Designing a nanobody against a ThiS family protein

The site on this ThiS family protein from Halarsenatibacter silvermanii poses a mixed chemical problem. Its strands expose nonpolar side chains, while the surrounding surface presents backbone groups and charges of both signs. A binder has to cover this surface without stripping water from polar groups that it cannot partner. All structures and binding outcomes here are computed predictions, with no measured affinities behind them.

Target sequence: MKVRVRLFGHLKNYRPEESRETEIDLPAGSQLGDLVDELEIPREELQFSLLLVNGNQADLDKTLQKEDLVSFATVAEGG

Starting nanobody (VHH): QVQLVESGGGLVQAGGSLRLSCAASGYLGDILFLGWFRQAPGKEREGVAAMNNPGNGALYADSVKGRFTISRDKGKNTVYLQMDSLKPEDTATYYCAAGREGFEESDVDQWGQGTQVTVSS

This is the structural model for those sequences.
Amino acid sequence: MKVRVRLFGHLKNYRPEESRETEIDLPAGSQLGDLVDELEIPREELQFSLLLVNGNQADLDKTLQKEDLVSFATVAEGG
Amino acid sequence: QVQLVESGGGLVQAGGSLRLSCAASGYLGDILFLGWFRQAPGKEREGVAAMNNPGNGALYADSVKGRFTISRDKGKNTVYLQMDSLKPEDTATYYCAAGREGFEESDVDQWGQGTQVTVSS
């Protein structure tokens, strides 16, 4: 199944391509934590992030569905 | 298009409290975040707090954690920023902001007019 992924702030370093949104293929029944692992994001990097599935806050055990929009959001301070 | 109107700014002594309000109007269906930025004189505009559109998740800048609380009124398109234990360093123009994709300054699709918060010693 394909899900849509957006990475912000310091998590931009884990984008698989130079795009604000990337499609990621996962096995059916995959959870948000499986997506985190696929993107190679260390769990400690999520400590100050808000994880959204279709705009709703979700935990790593959230089961993903085909075409879900997953956002890894931060509050970025100006540089 | 979304319109944002801030209120609640003012002058307060250090240690005091203020509550900012942001009334959002127009089409909100594709807004992902509502929240607050601030800009002090001579500094870049920085993120302060953000809340997802459903209101079940919040983010805070480290400098305001434990002192500021973002909240949303159920049934109204109004976001609040409760600011407690205010410090002179919190003096800034505070802007309400809406983003459809994220809550970085470059992701903000709509800005409010700004409201001044001044914290005196």
């Amino acid at each position: 199944m394909k899900v849509r992924v957006r990475l912000f702030g310091h998590l931009k370093n884990y984008r698989p391509e130079e795009s604000r949104e990337t499609e990621i293929d996962l096995p059916a029944g995959s959870q948000l934590g499986d997506l985190v692992d696929e993107l190679e994001i260390p769990r400690e990097e999520l400590q100050f992030s808000l994880l959204l599935v279709n705009g709703n806050q979700a935990d790593l055990d959230k089961t993903l569905q085909k075409e879900d929009l997953v956002s890894f959001a931060t509050v970025a301070e100006g540089g | 298009q979304v319109q944002l109107v801030e209120s609640g700014g003012g002058l307060v002594q250090a240690g005091g409290s203020l509550r900012l309000s942001c009334a959002a109007s127009g089409y909100l269906g594709d807004i992902l975040f509502l929240g607050w930025f601030r800009q002090a004189p001579g500094k870049e505009r920085e993120g302060v707090a953000a809340m997802n559109n459903p209101g079940n998740g919040a983010l805070y800048a480290d400098s305001v954690k434990g002192r500021f609380t973002i909240s949303r009124d159920k049934g109204k398109n109004t976001v609040y920023l409760q600011m407690d234990s205010l410090k002179p360093e919190d003096t800034a123009t505070y802007y309400c902001a809406a983003g459809r994709e994220g809550f970085e300054e470059s992701d903000v699709d709509q800005w409010g007019q700004g409201t001044q918060v001044t914290v005196s010693s």

Numbering is sequential along each chain and follows no antibody scheme. Every mutation is in the binder, and each trial builds on the running best, initially the starting design.

Trial 1 puts leucine in place of Asn56, which hydrogen-bonds to the backbone of target Gln57, and arginine in place of Glu101, which lies against target Arg6 and forms a salt bridge with target Arg20. The variant is predicted to bind more weakly and is dropped. No reliable pose emerges. Repulsion between arginines is a plausible cause, though leucine also cannot make asparagine's hydrogen bond.

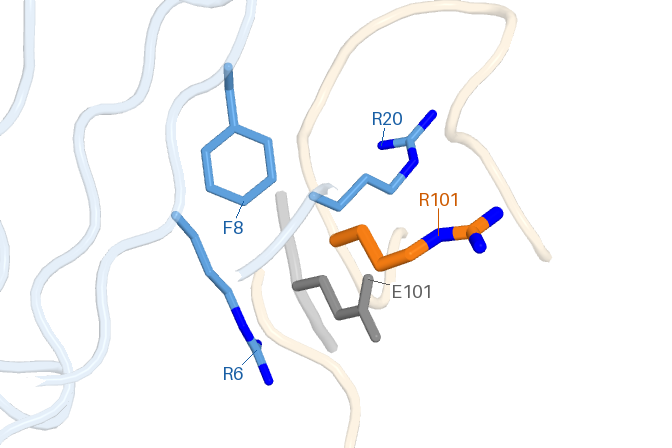
Arginine in place of Glu101 near target Arg6, Phe8 and Arg20, with the old side chain gray, the new one orange and target residues blue. In every panel, a dashed line is a polar contact in that particular model; a bond that most other predictions lack is treated as absent in the text.

Trial 2 tries leucine in place of Pro54, a CDR2 residue resting against target Gly55 and Asn56. Predicted binding is weaker, so proline stays. The binder cannot be placed with confidence, but a bulky side chain may fit poorly beside this target loop.

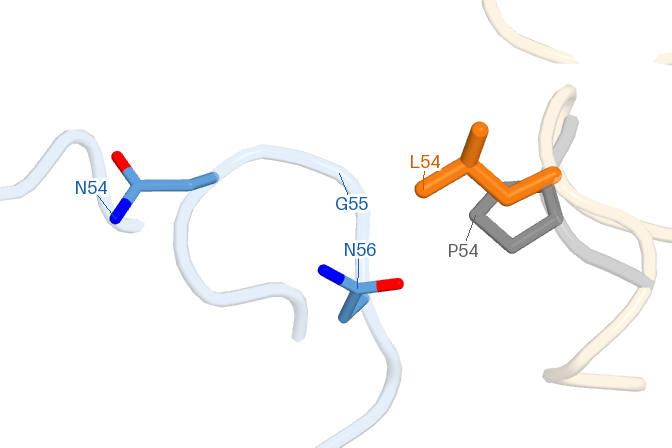
Leucine in place of Pro54, with target Asn54, Gly55 and Asn56.

Trial 3 introduces glutamate in place of Ser106, a CDR3 residue with no consistent target contact. Predicted binding is about the same, and the mutation is not kept. Glutamate forms salt bridges with target Lys12 and Arg20, whose benefit may be offset by the cost of taking the charges partly out of water.

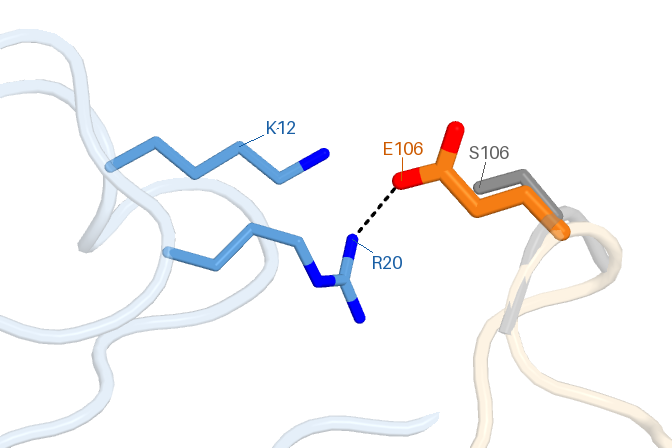
Glutamate in place of Ser106, with target Lys12 and Arg20.

In trial 4, glutamine stands in place of Asp107, the salt-bridge partner of target Arg20. The variant is predicted to bind about as tightly as the running best, which stays. Glutamine leans on target Phe8 instead, so either the bridge contributes little or the new contact makes up for it.

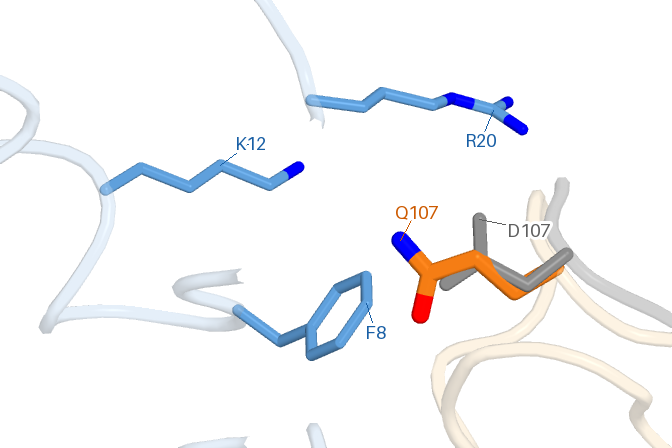
Glutamine in place of Asp107, with target Phe8, Lys12 and Arg20.

Trial 5 combines alanine in place of Pro54 with aspartate in place of Asn56. The proline sits against target Gly55 and Asn56, and the binder's asparagine bonds to the backbone of target Gln57. This design is predicted to bind more tightly and becomes the running best. Alanine only grazes the loop, while aspartate retains the backbone bond, adds a hydrogen bond to target Asn56 and nestles against target Asn56 and Gln57. That closer polar fit may explain the gain, although neither mutation is tested alone.

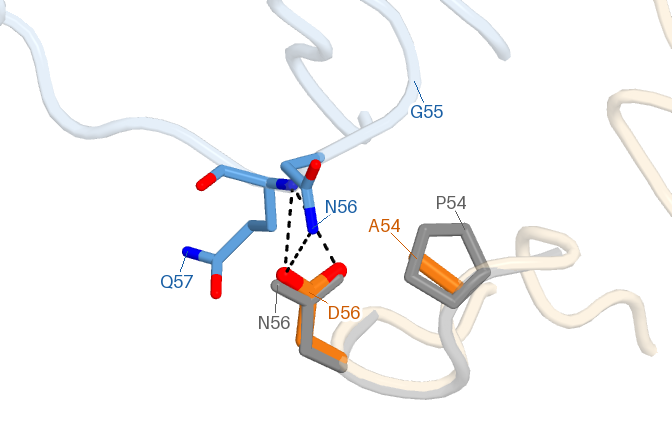
Aspartate in place of Asn56 and alanine in place of Pro54, with target Gly55, Asn56 and Gln57.

Trial 6 puts alanine in place of Glu101, the partner of target Arg6 and Arg20, and aspartate in place of Phe103, which only brushes target Thr74. The result is predicted to bind more weakly and is set aside. Alanine bonds to target Arg6 through its own backbone, and aspartate scarcely reaches target Arg20. The binder shifts, gaining contacts with target Phe8 and Phe48, while binder Phe33 leaves target Leu52 and binder Leu59 leaves target Ala73. Both the missing salt bridge and the rearranged packing could contribute.

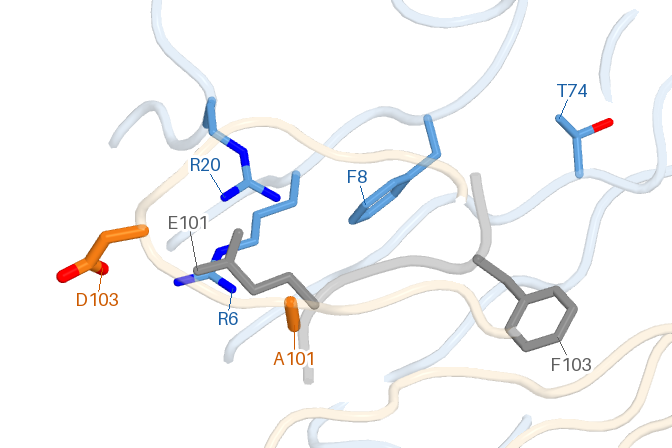
Alanine in place of Glu101 and aspartate in place of Phe103, with target Arg6, Phe8, Arg20 and Thr74.

Trial 7 uses phenylalanine in place of Leu32, a CDR1 residue against target Leu52 and Gly55, and leucine in place of Phe103, which lightly touches target Thr74. Modelled binding weakens, and neither is kept. The new ring meets target Leu69 instead of the old partners, the new leucine skims target Ala76, and binder Glu101 moves its packing from target Arg6 to Phe8. The ring may be too large for the space that leucine fills, though the two mutations cannot be separated.

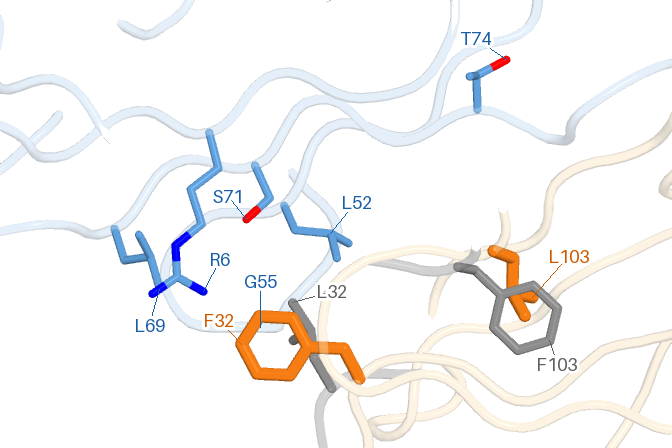
Phenylalanine in place of Leu32 and leucine in place of Phe103, with target Leu52, Gly55, Leu69 and Thr74.

Trial 8 tests aspartate in place of Glu104, which hydrogen-bonds to the backbone of target Gly9 and pairs with target Lys12. Tighter binding is predicted, and the mutation is carried forward. Aspartate preserves both interactions and also rests against target Phe8. Being one methylene shorter, it probably draws CDR3 closer and has less flexibility to lose.

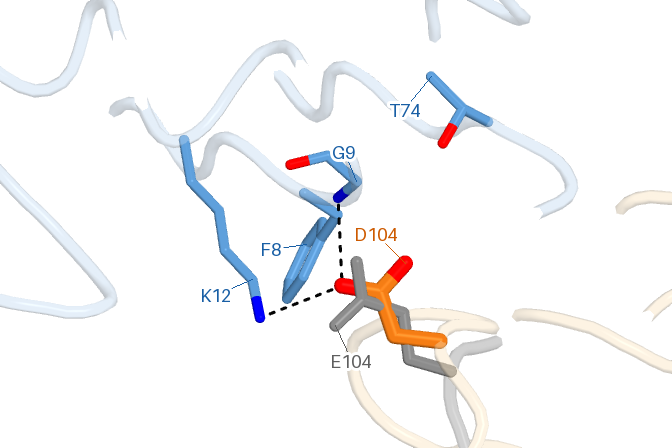
Aspartate in place of Glu104, with target Phe8, Gly9, Lys12 and Thr74.

Trial 9 brings asparagine in place of Leu59, tyrosine in place of Glu101 and threonine in place of Gly102. The leucine covers target Ser49, Leu50, Ala73, Thr74 and Val75, the glutamate engages target Arg6 and Arg20, and the glycine grazes target Phe8. This variant is predicted to bind far more weakly and is discarded. Its pose is too uncertain to assign contacts. A polar amide on a largely nonpolar patch, combined with a lost salt bridge, could be responsible.

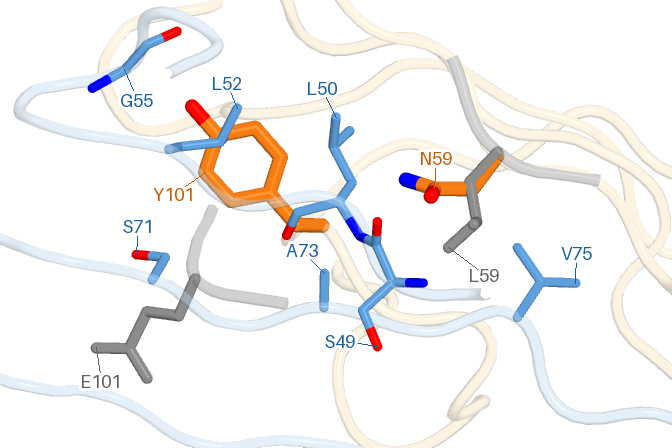
Asparagine in place of Leu59 and tyrosine in place of Glu101, laid onto the earlier design's pose, with target Ser49, Leu50, Leu52, Ala73 and Val75.

Trial 10 has phenylalanine in place of Leu59, isoleucine in place of Asp104 and methionine in place of Asp107. The leucine covers the same strand patch, binder Asp104 holds target Phe8, Gly9 and Lys12, and binder Asp107 meets target Phe8 and Arg20. Predicted binding falls sharply, leaving the running best unchanged. In a shifted pose, phenylalanine contacts target Val75, isoleucine target Thr74, Ala76 and Glu77, and methionine target Thr74. CDR1 lets go of target Leu52, and binder Gly47 loses its backbone bond to target Ala76. Removing both acids probably releases CDR3 from the basic patch.

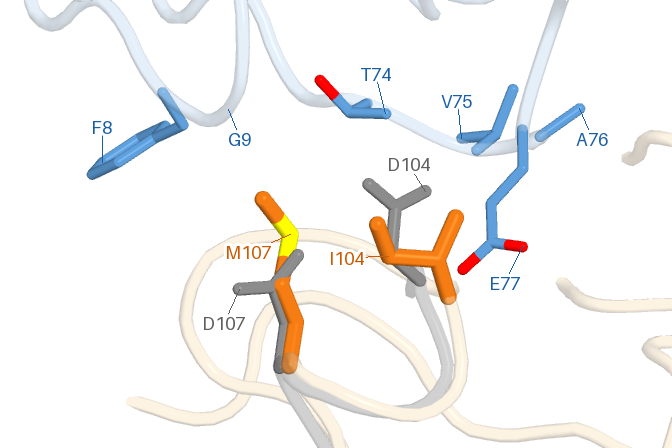
Isoleucine in place of Asp104 and methionine in place of Asp107, the old binder laid onto the new pose, with target Phe8, Gly9 and Thr74 through Glu77.

Trial 11 makes a single mutation, alanine in place of Leu59, over target Ser49, Leu50 and Ala73 through Val75. Predicted binding hardly changes, and the running best keeps leucine. Alanine makes only glancing contact with target Phe48, Leu50 and Val75, while binder Phe33 now reaches target Leu50, perhaps compensating. A side chain with broad contacts can evidently be dispensable.

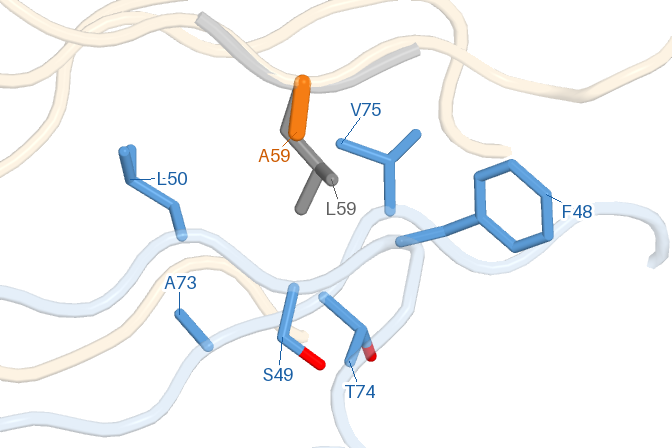
Alanine in place of Leu59, with target Phe48 through Leu50 and Ala73 through Val75.

Trial 12 sets glutamine in place of Asp56, valine in place of Leu59 and glycine in place of Asp104. The old residues respectively engage target Asn56 and Gln57, the strand patch, and target Phe8, Gly9 and Lys12. The design is predicted to bind much more weakly and goes no further. With no dependable pose, one can only infer that disturbing the polar contacts of CDR2 and CDR3 together is costly.

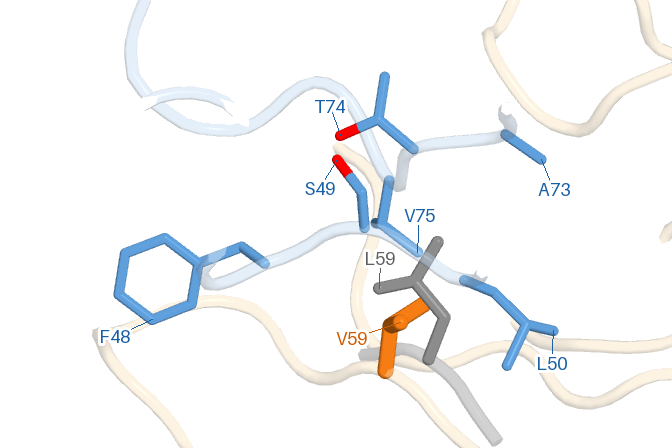
Valine in place of Leu59, with target Phe48 through Leu50 and Ala73 through Val75.

Trial 13 examines valine in place of Asp104, which contacts target Phe8, the Gly9 backbone and Lys12. Weaker binding is predicted, so aspartate remains. Valine lies against target Val75 and Glu77 instead, and the backbone bond between binder Gly47 and target Ala76 disappears, as does some CDR3 packing against target Arg6 and Phe8. This isolated mutation suggests that the acid helps position its surroundings through interactions valine cannot make.

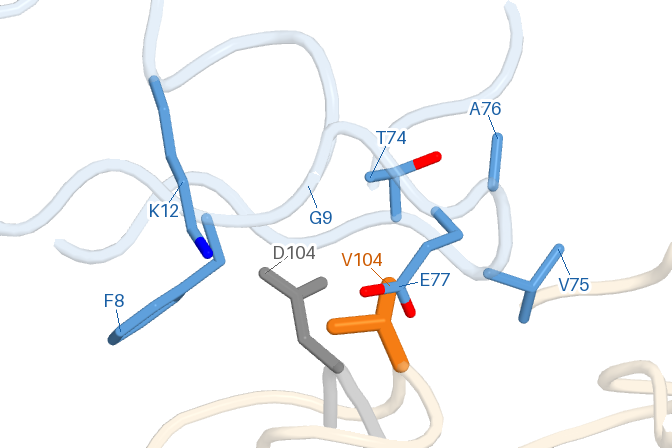
Valine in place of Asp104, with target Phe8, Gly9, Lys12, Val75 and Glu77.

Trial 14 pairs valine in place of Ala50 with serine in place of Gly102. The old residues scarcely reach target Val75 and Phe8, respectively. The variant is predicted to bind more tightly and takes over as the running best. Both larger side chains now settle against those partners, and binder Phe33 picks up target Leu50, although binder Asp107 slips away from target Phe8. Filling small gaps is the likely benefit, with each mutation's share unknown.

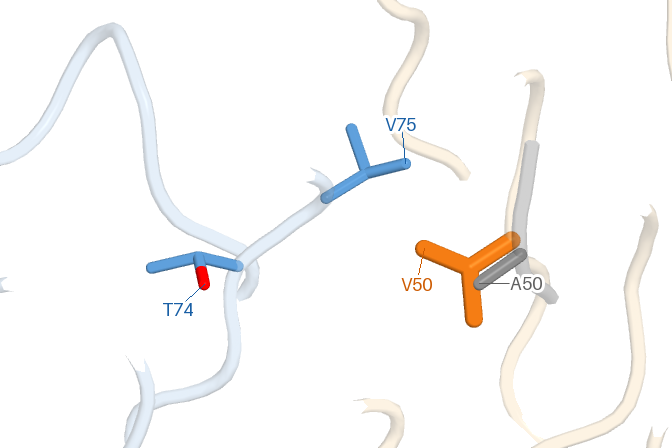
Valine in place of Ala50, with target Thr74 and Val75.

Trial 15 puts valine in place of Asp104, still bonded to target Gly9 and Lys12, and phenylalanine in place of Asp107, now just brushing target Phe8. A large loss in predicted binding follows, and both are rejected. Valine contacts target Glu77 and Gly78, and phenylalanine contacts target Phe8, Arg20 and Gly79. The added packing apparently cannot replace acidic groups beside the basic patch.

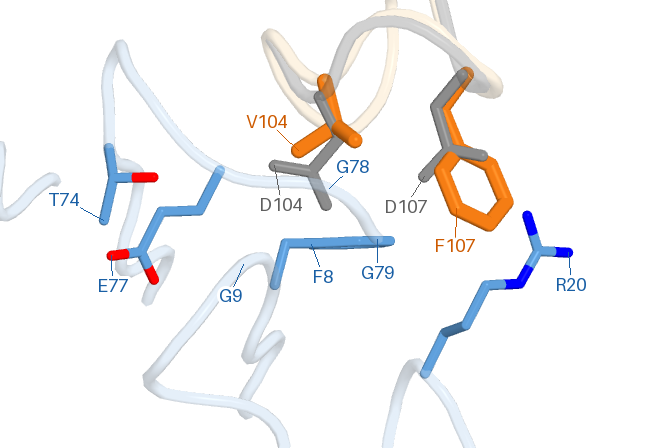
Valine in place of Asp104 and phenylalanine in place of Asp107, with target Phe8, Gly9, Arg20 and Glu77 through Gly79.

Trial 16 combines leucine in place of Phe33, alanine in place of Leu59 and glutamate in place of Ser106. The phenylalanine touches target Leu50, Leu52 and Ala73, the old leucine spans target Phe48 through Leu50, Thr74 and Val75, and the serine has no lasting partner. The combination is predicted to bind more tightly and is adopted. Binder Leu33 meets target Ala73, binder Ala59 meets target Ser49, and binder Glu106 forms a salt bridge with target Lys12. Binder Asp62 also gains contact with target Phe48. These contacts do not fully explain the gain: the mutations at 59 and 106 are each neutral alone in earlier backgrounds, and the one at 33 is never isolated.

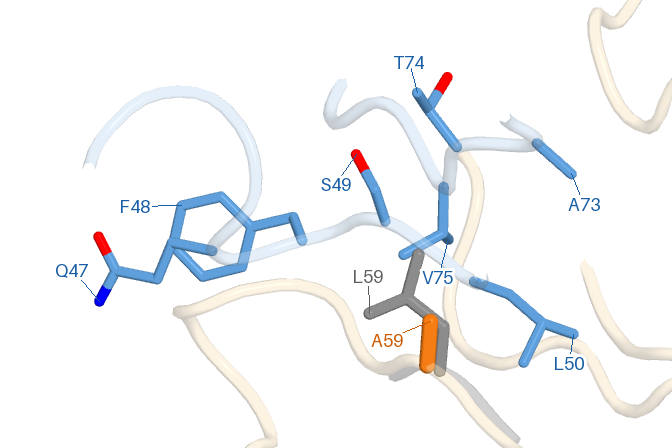
Alanine in place of Leu59, with target Gln47 through Leu50 and Ala73 through Val75.

Trial 17 tries threonine in place of Asp56, which bonds to target Asn56 and Gln57, and glycine in place of Ser102, which rests against target Phe8. The variant is expected to bind more weakly and is not retained. Threonine keeps only the bond to the backbone of target Gln57, and glycine hardly reaches target Phe8. These losses seem to outweigh new packing of binder Glu101 against target Arg6 and binder Asp107 against target Phe8.

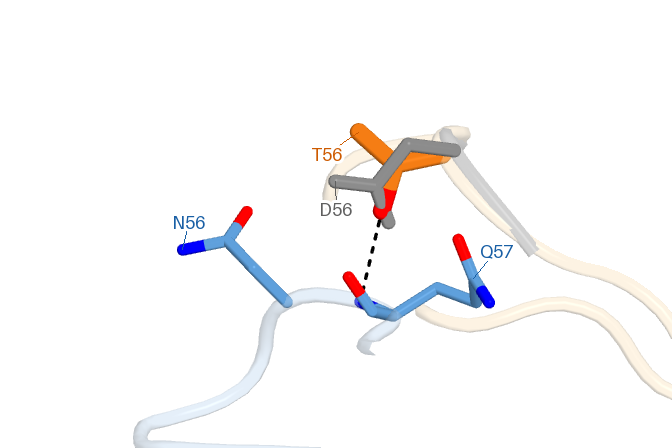
Threonine in place of Asp56, with target Asn56 and Gln57.

The best design overall comes from trial 16 and carries Leu33, Val50, Ala54, Asp56, Ala59, Ser102, Asp104 and Glu106. It is predicted to bind far more tightly than the start, with a confidently modelled interface.

Final sequence: QVQLVESGGGLVQAGGSLRLSCAASGYLGDILLLGWFRQAPGKEREGVAVMNNAGDGAAYADSVKGRFTISRDKGKNTVYLQMDSLKPEDTATYYCAAGRESFDEEDVDQWGQGTQVTVSS

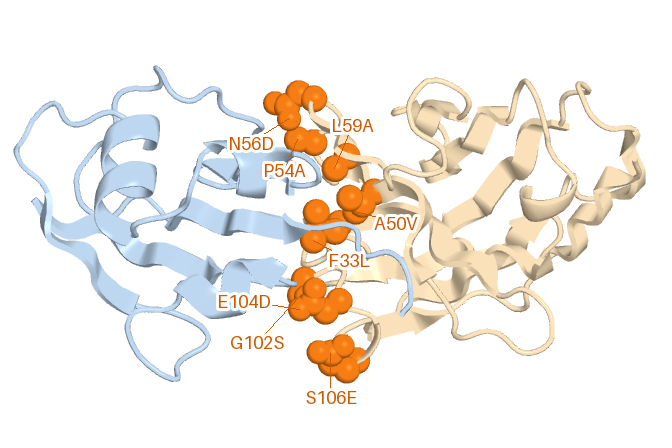
The whole final complex, target pale blue and binder pale orange, with side chains that differ from the start as orange spheres.

The predictions favor an acidic CDR3 facing target Arg6, Lys12 and Arg20. The clearest preference is at binder position 104, where aspartate bonds to target Gly9 and Lys12 and outperforms both glutamate and valine. Binder Glu101 pairs with the arginines, though it is only ever replaced alongside other mutations, and single changes at 106 and 107 make little difference. In CDR2, the favored pairing is a small alanine at 54 with a hydrogen-bonding aspartate at 56.

For packing, the predictions favor modest side chains: binder Leu32 on target Leu52, binder Leu33 on target Ala73, binder Val50 on target Val75 and binder Ser102 on target Phe8. Alanine suffices at binder position 59, and the framework adds hydrogen bonds from Gly47 to target Ala76 and from Asp62 and Ser63 to target Glu77. The predictions argue against leucine at binder position 54 and nonpolar replacements at 104 and, less certainly, against an aromatic ring at 32 or losing the acids at 56 and 101.